# Designing a minibinder against a PTS EIIA type-2 domain-containing protein

The target is a PTS EIIA type-2 domain-containing protein from Enterococcus.

Target sequence: MAQAKIISIGEMVATTTENILILFGKKATSVLKDYAVIQEFINEEAKIVPGMELKFGDQVYHVEKVGNAVEHNMHELSHVNISFNPIDEDKMISSMIYVKPYVFPKLSEGMMITYEE

Starting binder sequence: RPMTKKDEKEFRKEILRLLKQARKELRAMYPDLYANKESEGYEDLLYNLKDFLYQFAGRVVSRIEEKTGVDIPEEFVEEVFEEFLKQ

All structures and binding outcomes here are computed predictions, not measurements.

## Mutant 1

Problem. The starting binder is the first template, the design to beat. What does Arg59→Asn in its helix 3 do?

Solution. Predicted binding is about the same, so the template stays. Arginine forms a salt bridge with target Glu18, hydrogen-bonds to the Ile20 backbone and rests against Tyr35. The shorter, neutral asparagine keeps only the Tyr35 contact, suggesting that those polar links add little net benefit.

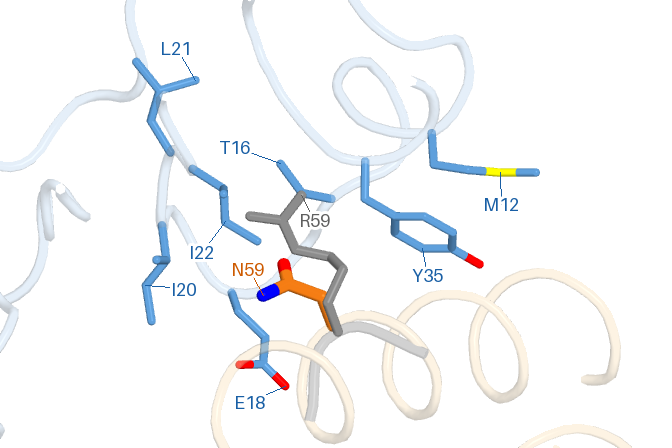
Arg59→Asn near target Glu18, Ile20 and Tyr35, with the old side chain gray, the new one orange and target residues blue. Here and below, any dashes link polar atoms that lie close in one sampled model; a bond that most other predictions lack is treated as absent in the text.

## Mutant 2

Problem. How does the binder respond to Glu25→Met in helix 1?

Solution. It is expected to be a weaker binder, and the change is dropped. Glutamate lies against target Ser30, Val31 and Leu32, hydrogen-bonding to the serine and to the backbone of the other two. The mutant cannot be placed reliably on the target, plausibly because methionine cannot replace those bonds.

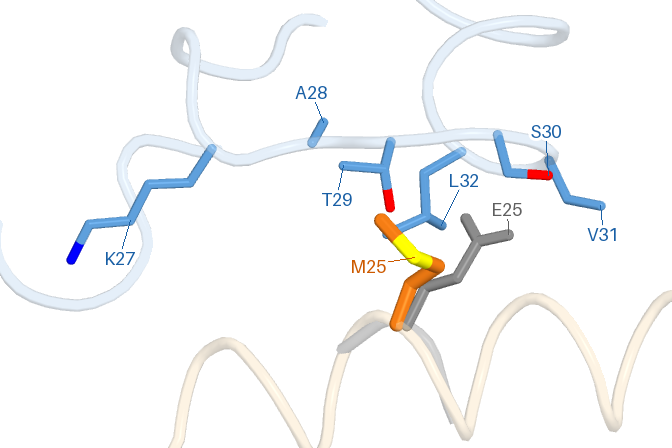
Glu25→Met, overlaid on the template's pose, beside target Ser30, Val31 and Leu32.

## Mutant 3

Problem. What follows from pairing Ala22→Leu in helix 1 with Tyr30→Ala in the loop after it?

Solution. The pair is predicted to impair binding and is not kept. In the template, Ala22 only grazes target Val31 and Leu32, while binder Tyr30 touches target Leu77 and hydrogen-bonds to its backbone. Crowding at 22 or lost contact at 30 could be responsible, but the mutant's placement is too uncertain to tell.

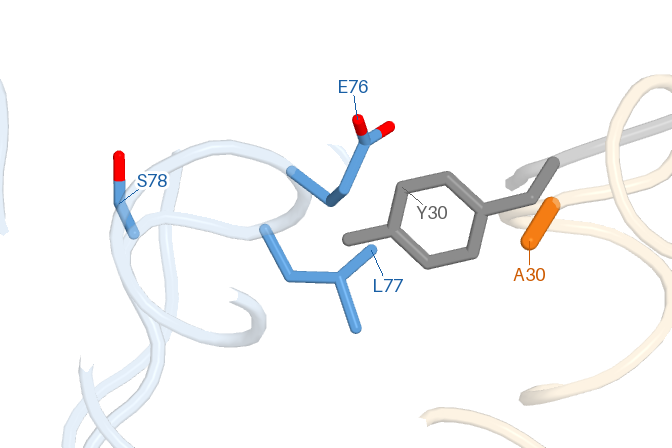
Tyr30→Ala beside target Glu76, Leu77 and Ser78.

## Mutant 4

Problem. What is the effect of Arg63→Ser in helix 3?

Solution. The modelled interaction gets stronger, and this mutant becomes the template. Arginine leans on target Met12, whereas serine hydrogen-bonds to Thr15. Binder Ser62 gains a bond to the target's Thr17 backbone, although binder Arg59 loses its salt bridge and Asn48 lets go of target Asn73. A small residue at 63 may let the helix settle against this target loop.

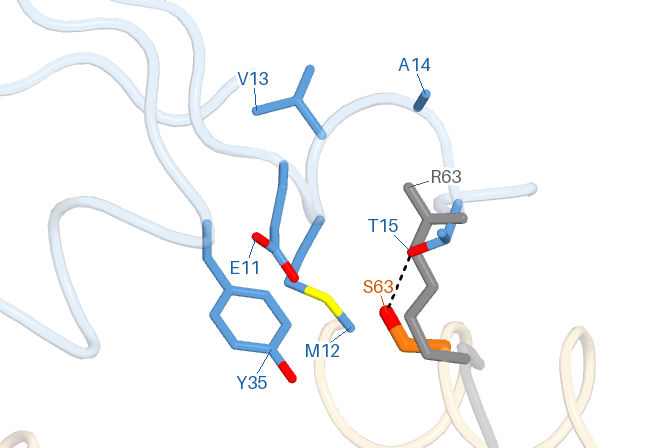
Arg63→Ser near target Met12, Thr15 and Tyr35.

## Mutant 5

Problem. Phe52→Arg replaces an aromatic ring in helix 3 with a positive charge. How does it fare?

Solution. Expected binding hardly moves, and Phe52 stays. The ring sits against target Phe24, Leu32 and His79. Arginine keeps the His79 contact and hydrogen-bonds to target Asn73, while binder Arg59 regains its salt bridge. Polar gains may offset the lost nonpolar contact.

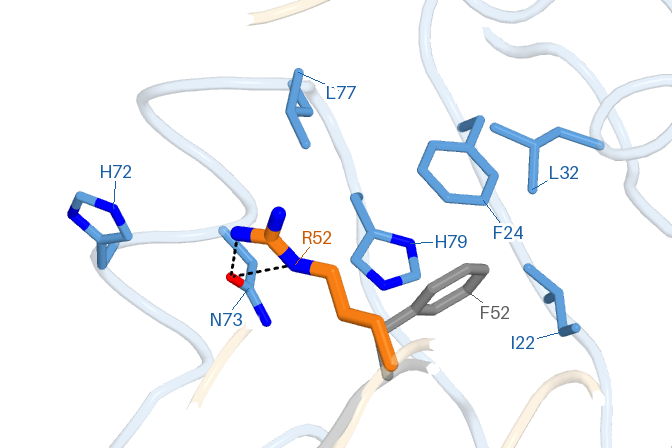
Phe52→Arg among target Phe24, Leu32, Asn73 and His79.

## Mutant 6

Problem. What happens with Glu25→Tyr in helix 1 and Lys67→Trp in helix 3?

Solution. This is expected to be a much weaker binder and is set aside. No dependable bound arrangement emerges. Lys67 only brushes target Met12, so losing the glutamate's bonds to target Ser30, Val31 and Leu32 is a likely cause, in line with mutant 2. The bulky tryptophan may also contribute.

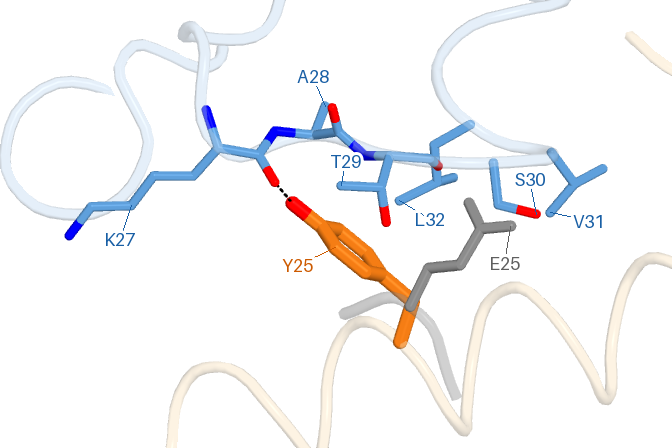
Glu25→Tyr beside target Ser30, Val31 and Leu32.

## Mutant 7

Problem. How does Tyr30→Gln in the binder's loop compare with the template?

Solution. It is predicted to improve binding greatly and is carried forward. Tyrosine lies against target Glu76 and Leu77, bonding to the latter's backbone. Glutamine still touches Leu77 but hydrogen-bonds to target His72, and binder Asn48 gains a bond to target Ser94. A flexible amide seems to suit this partly polar site better than a ring.

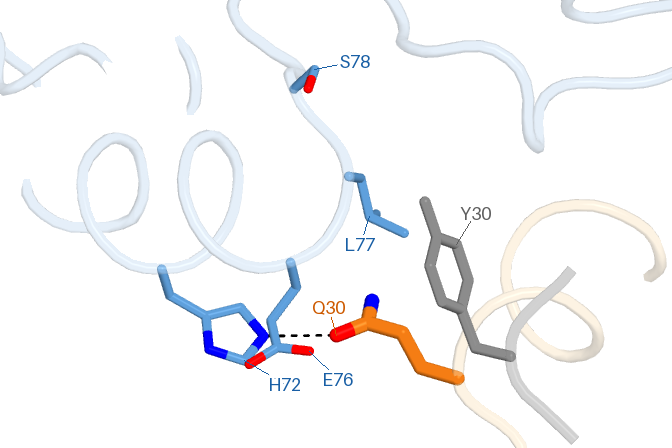
Tyr30→Gln near target His72, Glu76 and Leu77.

## Mutant 8

Problem. What does Gln30→Trp do at the same loop position?

Solution. The modelled interaction gets weaker, so Gln30 remains. Tryptophan spreads over target His72, Glu76 and Leu77 but lacks the hydrogen bond to His72, and helix 3 loses contacts with target Ile22 and Ile93. Broader coverage apparently cannot replace a well-placed polar group.

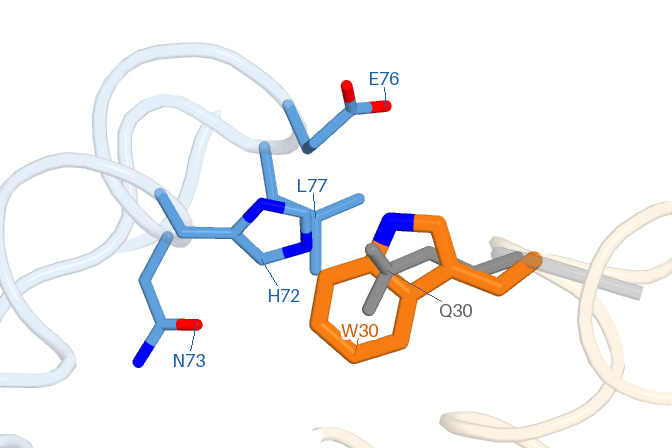
Gln30→Trp near target His72, Glu76 and Leu77.

## Mutant 9

Problem. Met29→Leu puts a branched side chain in helix 1. What is the result?

Solution. Predicted binding is essentially unchanged, and the template keeps Met29. Both residues touch target Phe24, Lys27 and Leu77, though only methionine reaches Ala28. Either hydrophobic side chain appears adequate for this patch.

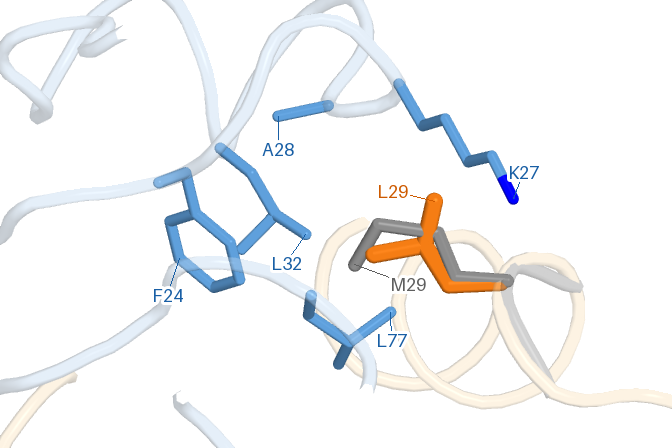
Met29→Leu among target Phe24, Lys27, Ala28 and Leu77.

## Mutant 10

Problem. What comes of combining Glu25→Met in helix 1 with Gln55→Tyr in helix 3?

Solution. The combination is predicted to impair binding severely and is discarded. Met25 touches target Ala28, Thr29 and Leu32 but makes none of glutamate's hydrogen bonds. Tyr55 keeps glutamine's contact with target Ile93, adds Ile20, Ile22 and Met96, and bonds to Glu18. Given mutant 2, losing Glu25 probably outweighs these gains, though tyrosine's own effect is unknown.

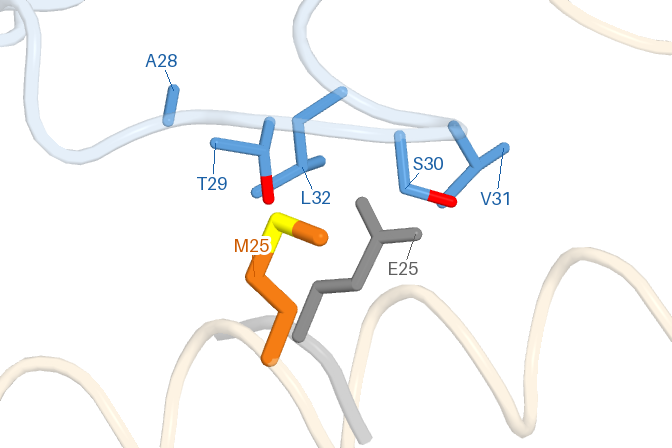
Glu25→Met beside target Ala28, Thr29, Ser30 and Leu32.

## Mutant 11

Problem. How do Ser63→Ala in helix 3 and Glu74→Gln in helix 4 affect the design?

Solution. The modelled interaction holds roughly steady, and neither change is adopted. Alanine gives up the hydrogen bond to target Thr15 and only skims the surface. Glu74 hardly reaches target Lys91, and glutamine finds no lasting partner. Smallness may therefore matter more at 63 than the hydroxyl does.

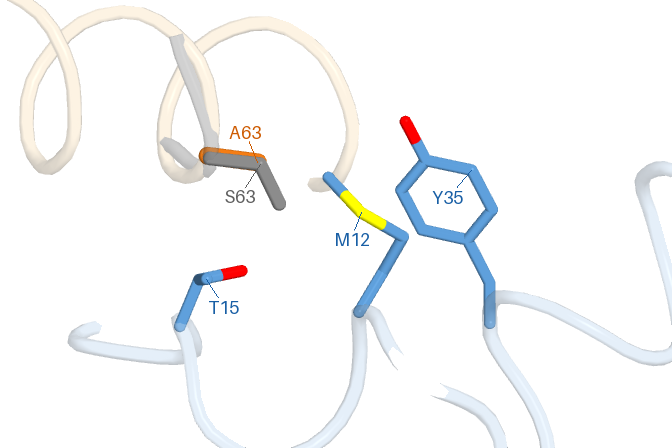
Ser63→Ala near target Met12, Thr15 and Tyr35.

## Mutant 12

Problem. Gln21→Ile in helix 1 and Gln55→Leu in helix 3 replace amides with hydrocarbons. What follows?

Solution. This is expected to be a comparable binder, and the template stands. Either residue at 21 touches target Val31. Leu55 keeps the contact with target Ile93 and extends to Ile20, Asn81 and Met96, but binder Phe56 loses target Ile22. Gains and losses may cancel.

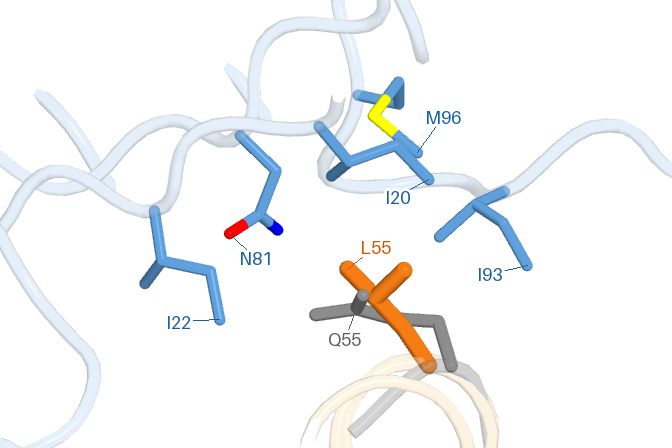
Gln55→Leu among target Ile20, Asn81, Ile93 and Met96.

## Mutant 13

Problem. What happens when Arg59→Asn is paired with Glu66→Thr, both in helix 3?

Solution. The mutant is expected to be a stronger binder and becomes the template. Arg59, here bonded to the backbone of target Met12 and Val13, gives way to an asparagine touching Thr16 and Glu18. Thr66 keeps glutamate's contact with target Thr15 and adds a hydrogen bond to its backbone. That bond may help, but Arg59→Asn was neutral only in a different template, so neither change earns sole credit.

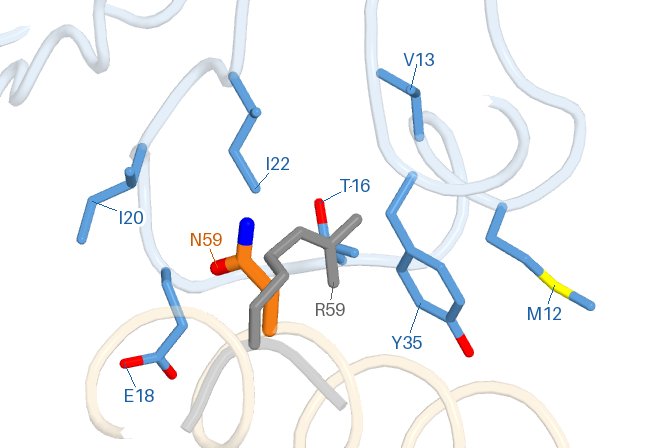
Arg59→Asn near target Met12, Val13, Thr16 and Glu18.

## Mutant 14

Problem. How does Asn59→Trp in helix 3 fare?

Solution. It is predicted to impair binding, so Asn59 stays. Tryptophan keeps target Thr16, leaves Glu18 and reaches Ile20, Ile22 and Tyr35. These contacts do not explain the decline, though a large, rigid ring may be awkward to accommodate.

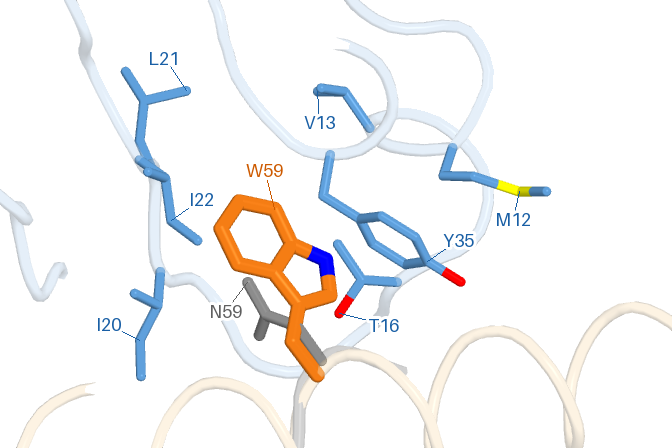
Asn59→Trp among target Thr16, Ile20, Ile22 and Tyr35.

## Mutant 15

Problem. What is the effect of Gln30→Ile in the loop together with Asp51→Leu in helix 3?

Solution. The modelled interaction gets weaker, and both changes are dropped. Ile30 still touches target Leu77, and Leu51 still touches target Ile93, but the hydrogen bonds to target His72 and the Ser94 backbone disappear. Hydrocarbon side chains cannot supply them, and either loss could account for the result.

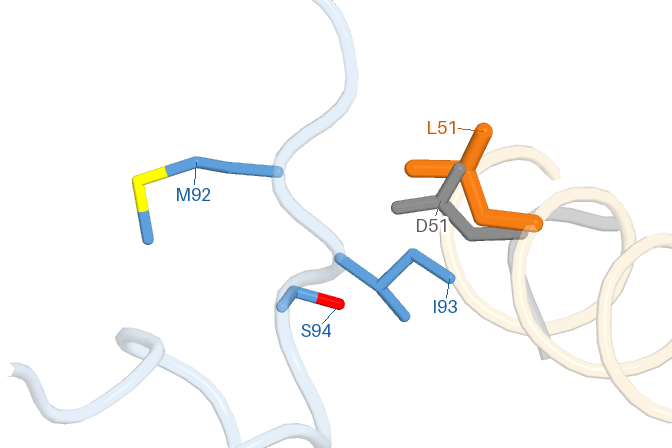
Asp51→Leu beside target Met92, Ile93 and Ser94.

## Mutant 16

Problem. Val60→Leu and Ser63→Met enlarge side chains a turn apart in helix 3. What results?

Solution. A much weaker binder is expected, and the template is retained. Leucine touches target Tyr35 as valine does. Methionine trades the bond to target Thr15 for contact with Met12 and Tyr35, while binder Asn59 and Ser62 lose contacts along target Thr16 to Glu18. Added bulk at either position may push the helix off this loop.

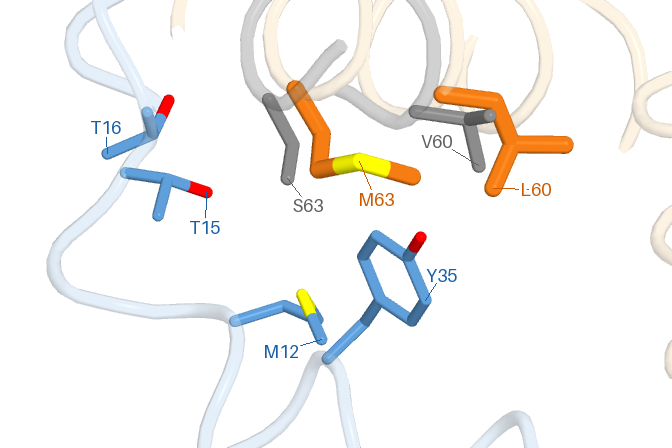
Val60→Leu and Ser63→Met near target Met12, Thr15, Thr16 and Tyr35.

## Mutant 17

Problem. What does a negative charge, introduced by Phe52→Asp, do in helix 3?

Solution. Predicted binding stays level, and Phe52 is kept. Aspartate gives up the ring's contacts with target Ile22, Phe24 and Leu32 but hydrogen-bonds to His79, Asn81 and Ser95. As in mutant 5, this mixed surface seems to accept polar bonding in place of hydrophobic contact.

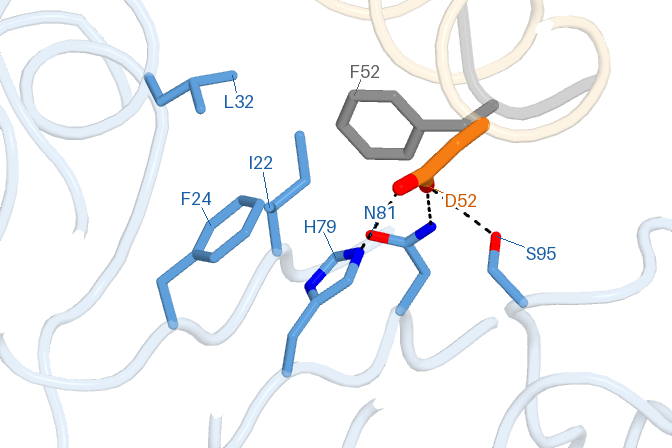
Phe52→Asp among target Phe24, His79, Asn81 and Ser95.

## Mutant 18

Problem. How does Ala22→Leu in helix 1 behave on its own?

Solution. The modelled interaction gets weaker, so Ala22 remains. Both residues touch target Leu32, but with leucine present, binder Glu25 and Leu26 lose their contacts with it, and binder Phe52 loses target Phe24. The larger side chain probably acts as a wedge, which may also have contributed in mutant 3.

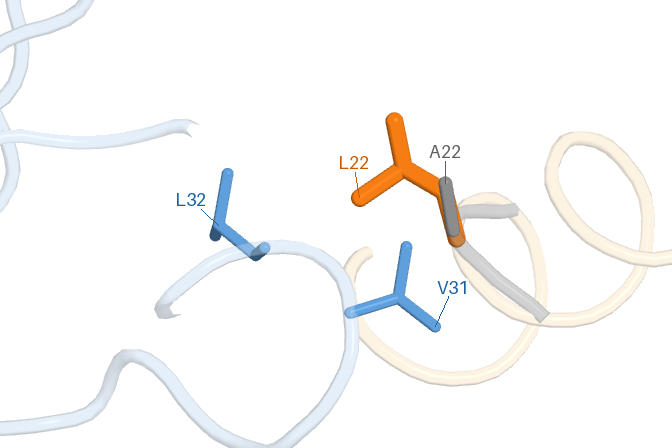
Ala22→Leu beside target Val31 and Leu32.

## Mutant 19

Problem. What follows from Asn59→Met in helix 3?

Solution. Expected binding is much the same, and the change is not adopted. Methionine keeps target Glu18 and exchanges Thr16 for Ile20 and Ile22. Tryptophan also reaches these isoleucines, so flexibility may be what lets methionine fit without a penalty.

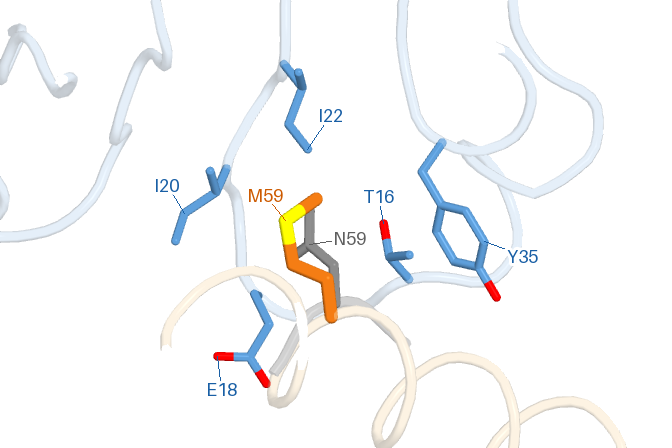
Asn59→Met near target Thr16, Glu18, Ile20 and Ile22.

## What this target wants from a binder

The best design is mutant 13, which carries Tyr30→Gln, Arg59→Asn, Arg63→Ser and Glu66→Thr. It is expected to be a much stronger binder than the start, and its interface is modelled with confidence.

Final binder sequence: RPMTKKDEKEFRKEILRLLKQARKELRAMQPDLYANKESEGYEDLLYNLKDFLYQFAGNVVSSIETKTGVDIPEEFVEEVFEEFLKQ

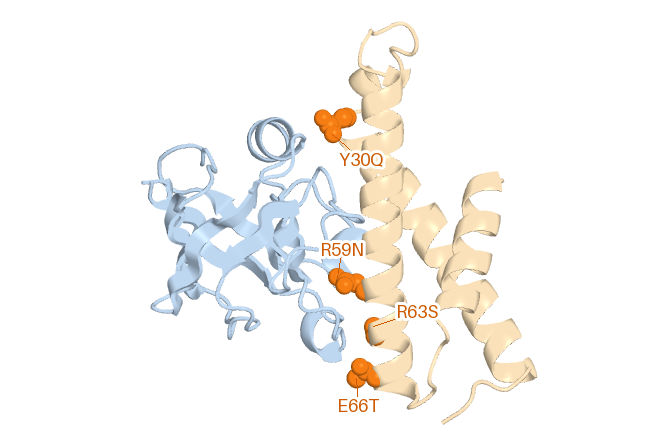
The final complex, with the target pale blue, the binder pale orange and side chains that differ from the start as orange spheres.

In binder helix 1 and its following loop, the predictions favor precise polar contacts: Glu25 bonded to target Ser30 and the Val31 and Leu32 backbone, and Gln30 bonded to target His72. Around them, a small Ala22 and hydrophobic Leu18, Leu26 and Met29 cover target Phe24, Val31, Leu32 and Leu77.

In helix 3, they favor a small residue at 63, with Ser62 and Thr66 hydrogen-bonding to the target's Thr15 to Thr17 loop. Binder Asn48 and Asp51 bond to target Ser94, while binder Phe56 and Val60 cover target Tyr35, although none of these four is changed alone. There is more freedom at binder position 52, which accepts phenylalanine, arginine or aspartate, and at 59, which accepts arginine, asparagine or methionine.

The predictions argue against replacing binder Glu25, putting an aromatic ring at 30, or using leucine at 22 or tryptophan at 59. They also disfavor making 30 and 51 both hydrophobic, or enlarging 60 and 63 together.